Interviewer: The target is the protein component of ribonuclease P from a Planctomycetaceae bacterium: MTQRFLFRPHQRLRTAADYQLVYDAGFRAGDQTLLVFVRPNGLDWSRLGTSVSRKHGNSVVRHRLKRWIREAFRLQQFDLPVGYDLIVIPRQGNIASQEEVHRALPFVVKRAIKRIPASDQSASSNND

The starting design is a helical minibinder of 85 residues: NEEEERERREVREFMSLVRSLVKPLVAELKAAIKNGASKEVIEDIKDSLEFIVEDALELKEEIKNPELQEEILEYMKKIKKIIAQ

Predicted structure:
Amino acid sequence: MTQRFLFRPHQRLRTAADYQLVYDAGFRAGDQTLLVFVRPNGLDWSRLGTSVSRKHGNSVVRHRLKRWIREAFRLQQFDLPVGYDLIVIPRQGNIASQEEVHRALPFVVKRAIKRIPASDQSASSNND
Amino acid sequence: NEEEERERREVREFMSLVRSLVKPLVAELKAAIKNGASKEVIEDIKDSLEFIVEDALELKEEIKNPELQEEILEYMKKIKKIIAQ
Repeated sequence: MTQRFLFRPHQRLRTAADYQLVYDAGFRAGDQTLLVFVRPNGLDWSRLGTSVSRKHGNSVVRHRLKRWIREAFRLQQFDLPVGYDLIVIPRQGNIASQEEVHRALPFVVKRAIKRIPASDQSASSNND
Repeated sequence: NEEEERERREVREFMSLVRSLVKPLVAELKAAIKNGASKEVIEDIKDSLEFIVEDALELKEEIKNPELQEEILEYMKKIKKIIAQ
């Protein structure tokens, strides 16, 4: 049912400052397809940012890569941990398909989250 | 010249891609409105169209040829009109 897979503005990582906070935290993982940075955000949902530059290609290539990443997040968001800001960066080695991005995203995200020390997961302690 | 020809080729390829994405999204939006889909579903489809507008704006800012800039802008206006309904 398509109406249950939403990607709304509040699920987007928007500002340069927010991107910098994720990069500065330094929690990351990658495979042959994606590099993902993560940071706990203290929200009840995760936010997705993409980092696709002119090094990846022209406007056509960049739009395709961003769309594949957003669709991968949108369709799998209920299988992903919540409460994280994610920056997803495609590898420059010619991603062949949308399916490749779809398969890679959940594994790389979960591995990146495992790099976060327990002390940095403090958002859950506020419920006490 | 070669830069103008490169820009025309890139704009042509980009517009071909996004038209292929927009057409089914607009059909889905119209069907969703007609069938009384939830506001959340309708807005999500509109957000997918807005993403395309954002990337078109990014391309427009990279293009130097004013005729090509206007072509992109006119298409963005069409999409924004659909989103606004």

What is the site like?

Designer: It is strongly basic. Near the target's N-terminus, Leu6, Phe7 and Pro9 lie among Arg8, Arg12 and Arg14. Further along come Arg54, Asn58 and a helical stretch bearing Ser59, Val60, Arg62, His63, Lys66, Arg67 and Arg70. The binder faces this surface with its first two helices. Every structure and binding effect here comes from prediction, not from laboratory measurement.

Interviewer: Each trial is compared with the best design so far, the reference. Is predicted binding worse or better with D47L?

Designer: Better, and this becomes the reference. Asp47, on binder helix 2, forms a salt bridge with target Arg8 and touches Pro9. Leucine gives up the bridge but lies against both Phe7 and Pro9, while the binder's Glu40 picks up contact with Arg8. A nonpolar side chain probably suits this small hydrophobic patch better than a charge.

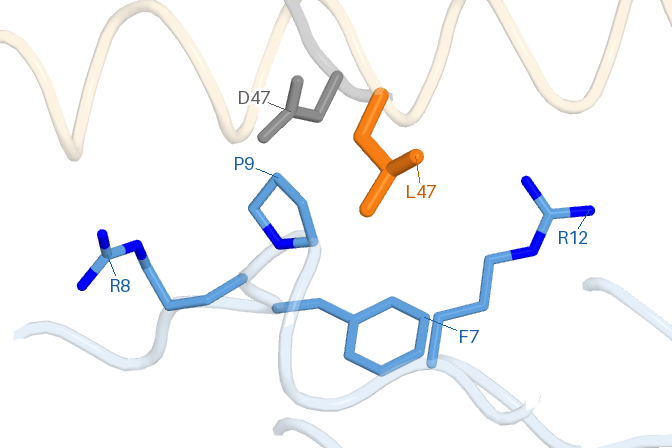
D47L beside target Phe7, Arg8, Pro9 and Arg12, with the old side chain gray, the new one orange and target residues blue. Dashes in these pictures mark polar contacts in a single prediction; only those that persist from model to model count as bonds in the text.

Interviewer: Would F14L with E54Y be a predicted gain or loss?

Designer: A large loss, so the reference stands. Phe14, on binder helix 1, rests against target Ser59, and Glu54, on helix 2, pairs with target Arg12. The variant has no reliably placed complex, so its contacts can't be read. Losing the aromatic ring or adding a bulky tyrosine could each be responsible.

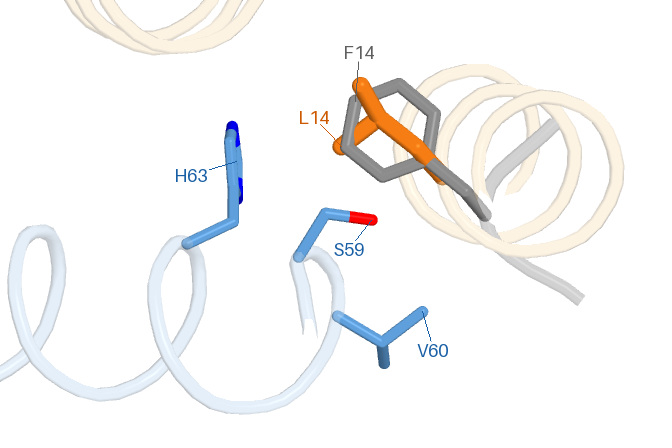
F14L with target Ser59, Val60 and His63.

Interviewer: State how F51D with E62Y alters the modelled interaction.

Designer: It is greatly diminished, and neither substitution is kept. The binder's Phe51 lies against target Phe7, Arg12 and Arg70. Aspartate bridges to those arginines but leaves Phe7, and the contacts of binder Leu47 with Phe7 and Glu54 with Arg12 disappear too. Tyr62 trades the glutamate's salt bridges to target Arg54 and Arg62 for a hydrogen bond to the Ser59 backbone. Either change could be costly, but new charge pairs evidently don't guarantee a better prediction.

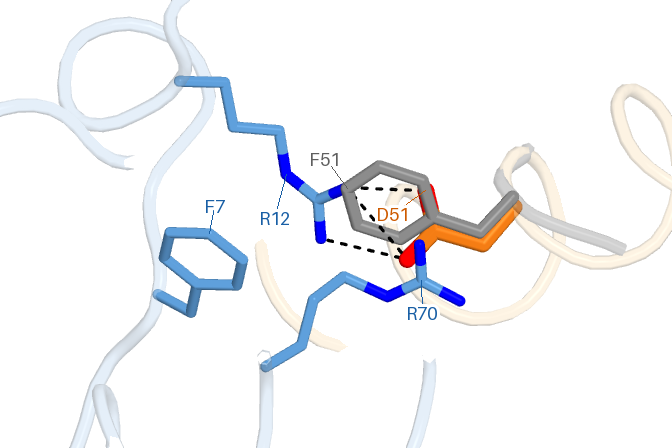
F51D with target Phe7, Arg12 and Arg70.

Interviewer: Would a variant with E13A and D55M be expected to lose grip?

Designer: Yes, its predicted grip loosens sharply, and it is dropped. The binder's Glu13 only grazes target Val60, whereas Asp55 hydrogen-bonds to target His63 and pairs with Lys66. Methionine can't form that salt bridge, which makes it my suspect. But the substitutions come together, and the model finds no dependable pose to inspect.

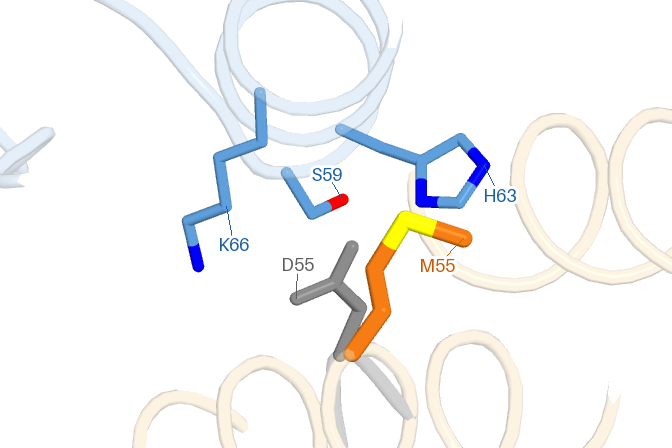
D55M, with the variant laid onto the earlier design's pose, beside target Ser59, His63 and Lys66.

Interviewer: True or false: relative to the reference, S20G would favor binding.

Designer: False; predicted binding is essentially unaffected, and serine stays. Position 20, on binder helix 1, has no lasting contact with the target as either residue. Glycine tends to destabilize helices, but no cost shows here.

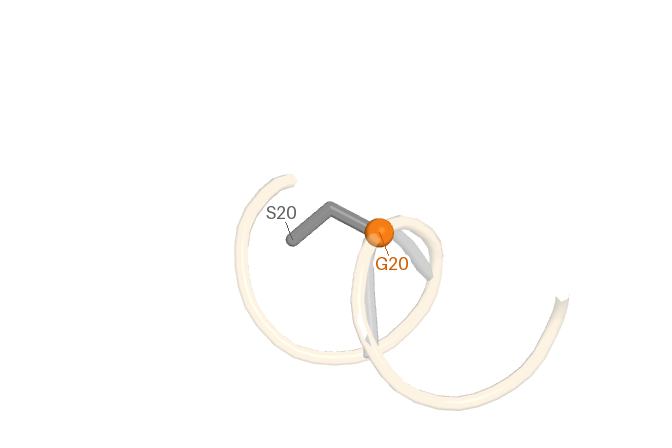
S20G, with no target residue near enough to draw.

Interviewer: Explain briefly how E54D with E62V changes binding.

Designer: It badly erodes predicted binding, so both are discarded. The binder's Asp54 retains the salt bridge to target Arg12. Val62, however, loses the bridges to target Arg54 and Arg62 and hardly reaches Arg54 at all. Both variants lacking Glu62 fare very poorly, which suggests that this acid matters, though neither isolates it.

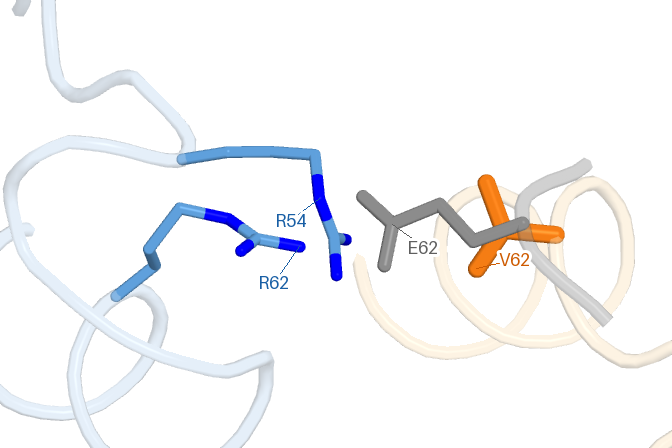
E62V with target Arg54 and Arg62.

Interviewer: Is predicted binding worse or better with L21E and E40D?

Designer: Better, and the pair enters the reference. Leu21, on binder helix 1, merely leans on target His63 and Arg67. Glutamate stays against His63, hydrogen-bonds to it and makes a salt bridge with Arg67. On helix 2, Asp40 turns a simple contact with target Arg8 into a salt bridge, and the binder's Val18 also meets His63. Both acids plausibly complement their basic neighbors, but I can't divide the credit.

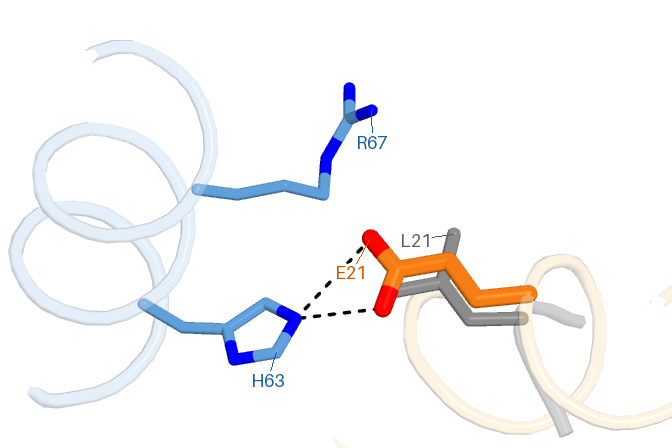
L21E with target His63 and Arg67.

Interviewer: Would E43D with D44S be a gain or a loss?

Designer: A predicted gain, and both are carried forward. The contacts at these helix 2 positions don't change: residue 43 touches target Pro9, while residue 44 touches Leu6 and hydrogen-bonds to the Phe7 backbone. What is new is that the binder's Val41 reaches Leu6. Smaller side chains may let the helix settle against this segment, though the contacts offer only that hint.

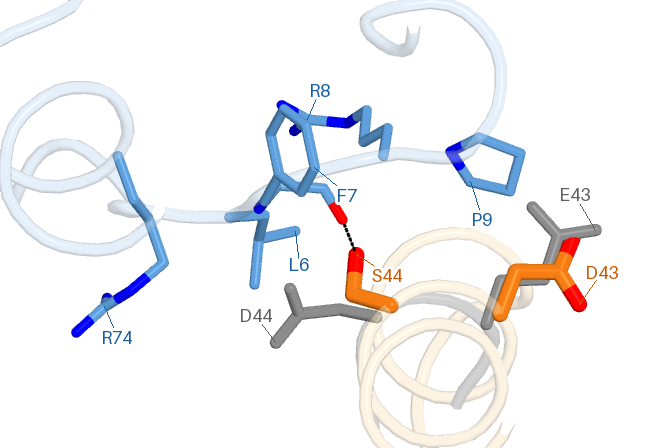
D44S and E43D with target Leu6, Phe7, Arg8, Pro9 and Arg74.

Interviewer: How do D40A and L59E alter the modelled interaction?

Designer: It is diminished, and the reference holds. Ala40 gives up the salt bridge to target Arg8. The binder's Glu59 stays against target Ser59, as leucine does, and adds a bridge to Arg62. Other contacts shift: binder Phe14 and Leu17 reach Val60, and Asp55 pairs with Arg70, but Glu10 loses its hold on Asn58 and Ser59. The missing acid at 40 or the new charge at 59 could account for the decline.

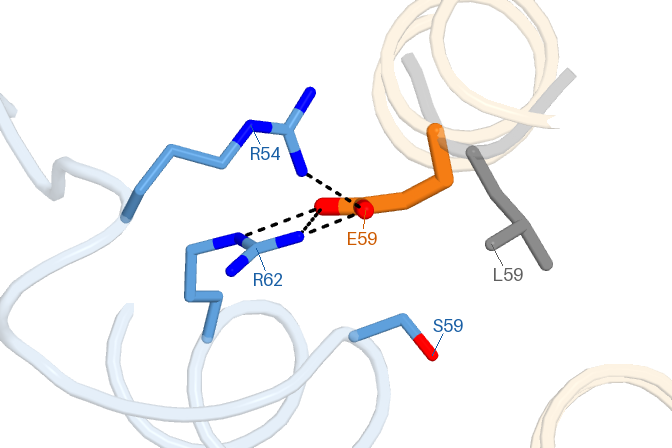
L59E with target Arg54, Ser59 and Arg62.

Interviewer: Would the F51Y variant lose grip?

Designer: No, its predicted grip stays about the same, so phenylalanine remains. Tyrosine preserves the ring's contacts with target Phe7, Arg12 and Arg70, and adds a hydrogen bond to Arg12 without evident benefit. Set beside the aspartate variant, this suggests the ring is the useful part, since aromatic faces sit well against both other rings and arginines.

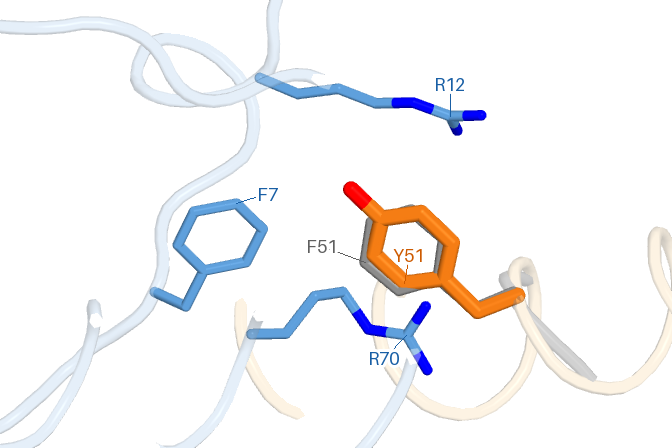
F51Y with target Phe7, Arg12 and Arg70.

Interviewer: True or false: E50G with I52M would favor binding.

Designer: False; the prediction hardly moves, and neither is adopted. On binder helix 2, Gly50 loses the salt bridge to target Arg14, while Met52 makes fuller contact with His63 than isoleucine does. The effects may cancel, or both may be small.

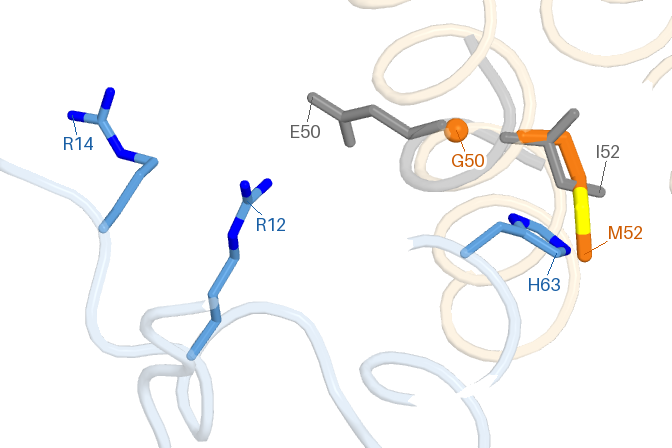
I52M and E50G with target Arg12, Arg14 and His63.

Interviewer: What do E5A and E70K do to binding?

Designer: They leave predicted binding about as it is, and the reference is unchanged. These positions, on binder helices 1 and 3, don't engage the target consistently before or after, which probably explains why even a charge reversal passes unnoticed.

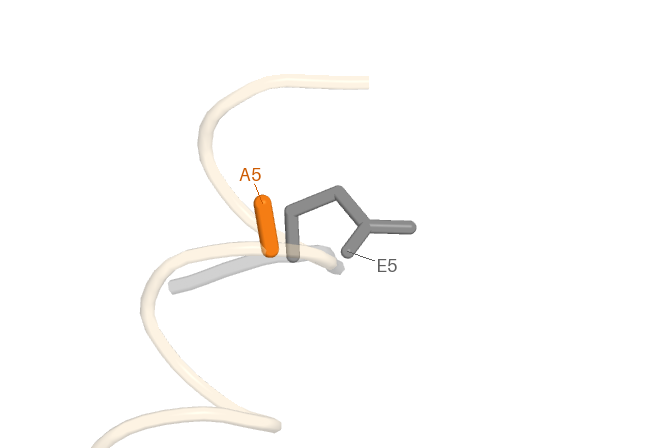
E5A, with no target residue within drawing range.

Interviewer: Is binding worse or better with E58W?

Designer: Neither; it is predicted to be much the same, and glutamate stays. The binder's Glu58 forms salt bridges with target Arg62 and Lys66. Tryptophan replaces them with packing against Ser53 and Arg62. Either that compensates, or the bridges contribute little.

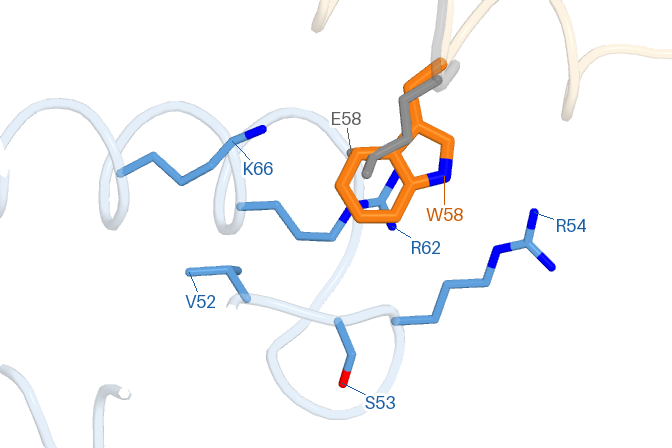
E58W with target Val52, Ser53, Arg54, Arg62 and Lys66.

Interviewer: Would L47W be a gain or a loss?

Designer: A predicted loss, so leucine is retained. Tryptophan still touches target Phe7 and Pro9 and extends to Arg12, so the contacts alone don't explain it. Since leucine beats both aspartate and tryptophan, I infer that this spot prefers a nonpolar side chain of moderate size.

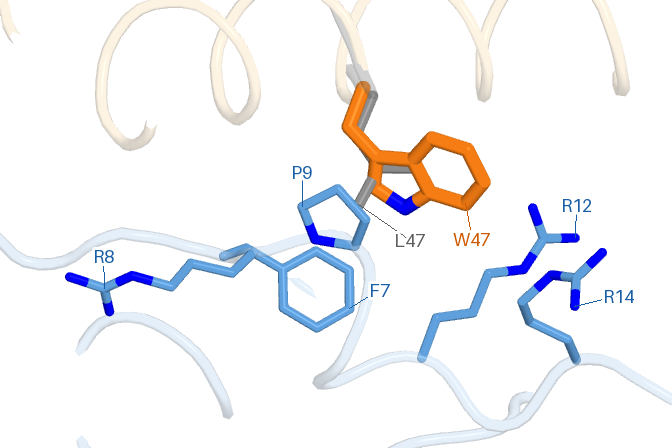
L47W with target Phe7, Arg8, Pro9, Arg12 and Arg14.

Interviewer: State how S44E with L59Q alters the interaction.

Designer: It is severely diminished in the prediction, and both are set aside. The binder's Glu44 still touches target Leu6 but loses the hydrogen bond to the Phe7 backbone, which the shorter serine and aspartate both make. Gln59 adds a hydrogen bond to the backbone of target Ser59, yet binder Glu10 loses its bonds to that serine and Glu13 leaves Val60. Both polar replacements for Leu59 accompany a disturbed helix 1 and a poorer result, though neither comes alone.

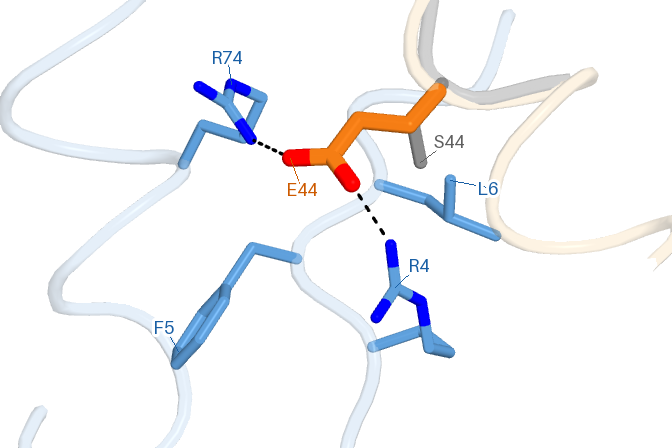
S44E, with the old binder laid onto the new pose, beside target Arg4, Phe5, Leu6 and Arg74.

Interviewer: With E13M and E54K, would the binder lose grip?

Designer: No, the expected grip is about the same, and the reference stays. Met13 only brushes target Val60, where glutamate makes firmer contact, and Lys54 forfeits the salt bridge to target Arg12. That bridge therefore seems dispensable. This points toward F14L and E62V as the trouble in the earlier pairs involving position 54, although tyrosine or aspartate there might have drawbacks of its own.

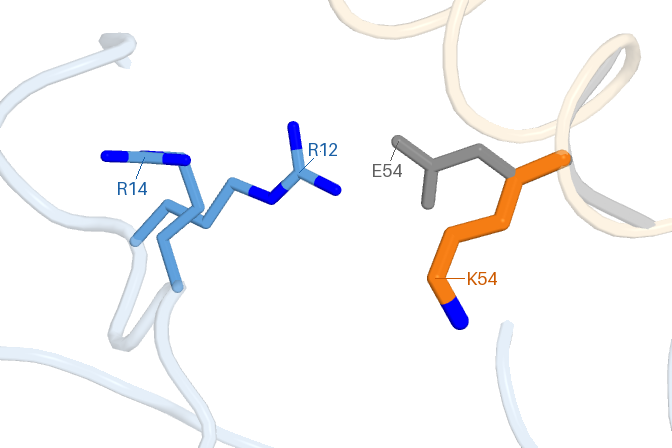
E54K with target Arg12 and Arg14.

Interviewer: True or false: E10I with E58Q would favor binding.

Designer: False; predicted binding is roughly unaffected, and they aren't kept. The binder's Ile10 loses the contact with target Asn58 and the hydrogen bonds to Ser59, while Gln58 scarcely meets Arg62 and Lys66. Those polar interactions appear expendable, so Glu10 letting go probably doesn't by itself explain the poor results of the position 59 variants.

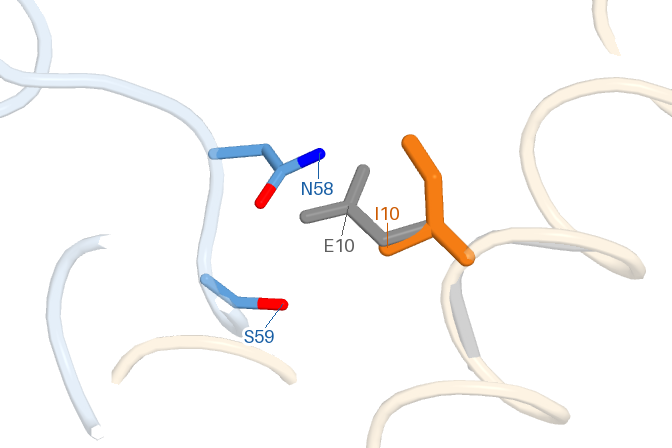
E10I with target Asn58 and Ser59.

Interviewer: Which design comes out best overall?

Designer: The one carrying L21E, E40D, E43D, D44S and D47L. It is predicted to bind far better than the start, with a confidently modelled interface: NEEEERERREVREFMSLVRSEVKPLVAELKAAIKNGASKDVIDSIKLSLEFIVEDALELKEEIKNPELQEEILEYMKKIKKIIAQ

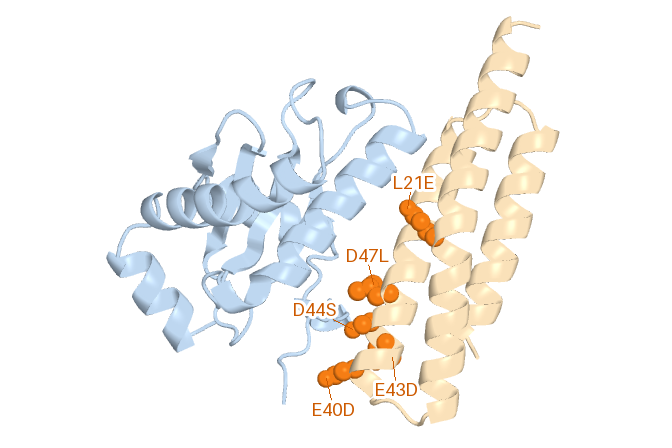
The whole final complex, with the target pale blue, the binder pale orange and side chains that differ from the start as orange spheres.

Interviewer: What does this target want from a binder?

Designer: The predictions favor a close fit against its Leu6, Phe7 and Pro9, together with well-placed acids. On the binder, that means a medium-sized nonpolar residue at 47, an aromatic ring at 51, and short side chains at 43 and 44, with 44 able to bond to the target's Phe7 backbone. They favor acids at 21 for target His63 and Arg67, at 40 for Arg8, at 55 for His63 and Lys66, and at 62 for Arg54 and Arg62. Binder Phe14 and Leu59, beside target Ser59, also look worth keeping. Apart from position 47, these preferences rest largely on paired substitutions.

The predictions disfavor aspartate or tryptophan at 47, and probably a long side chain at 44, an acid at 51 or a polar residue at 59. The binder's acids at 10, 50, 54 and 58 appear replaceable, so even on this basic surface, a salt bridge's value seems to depend on where it sits.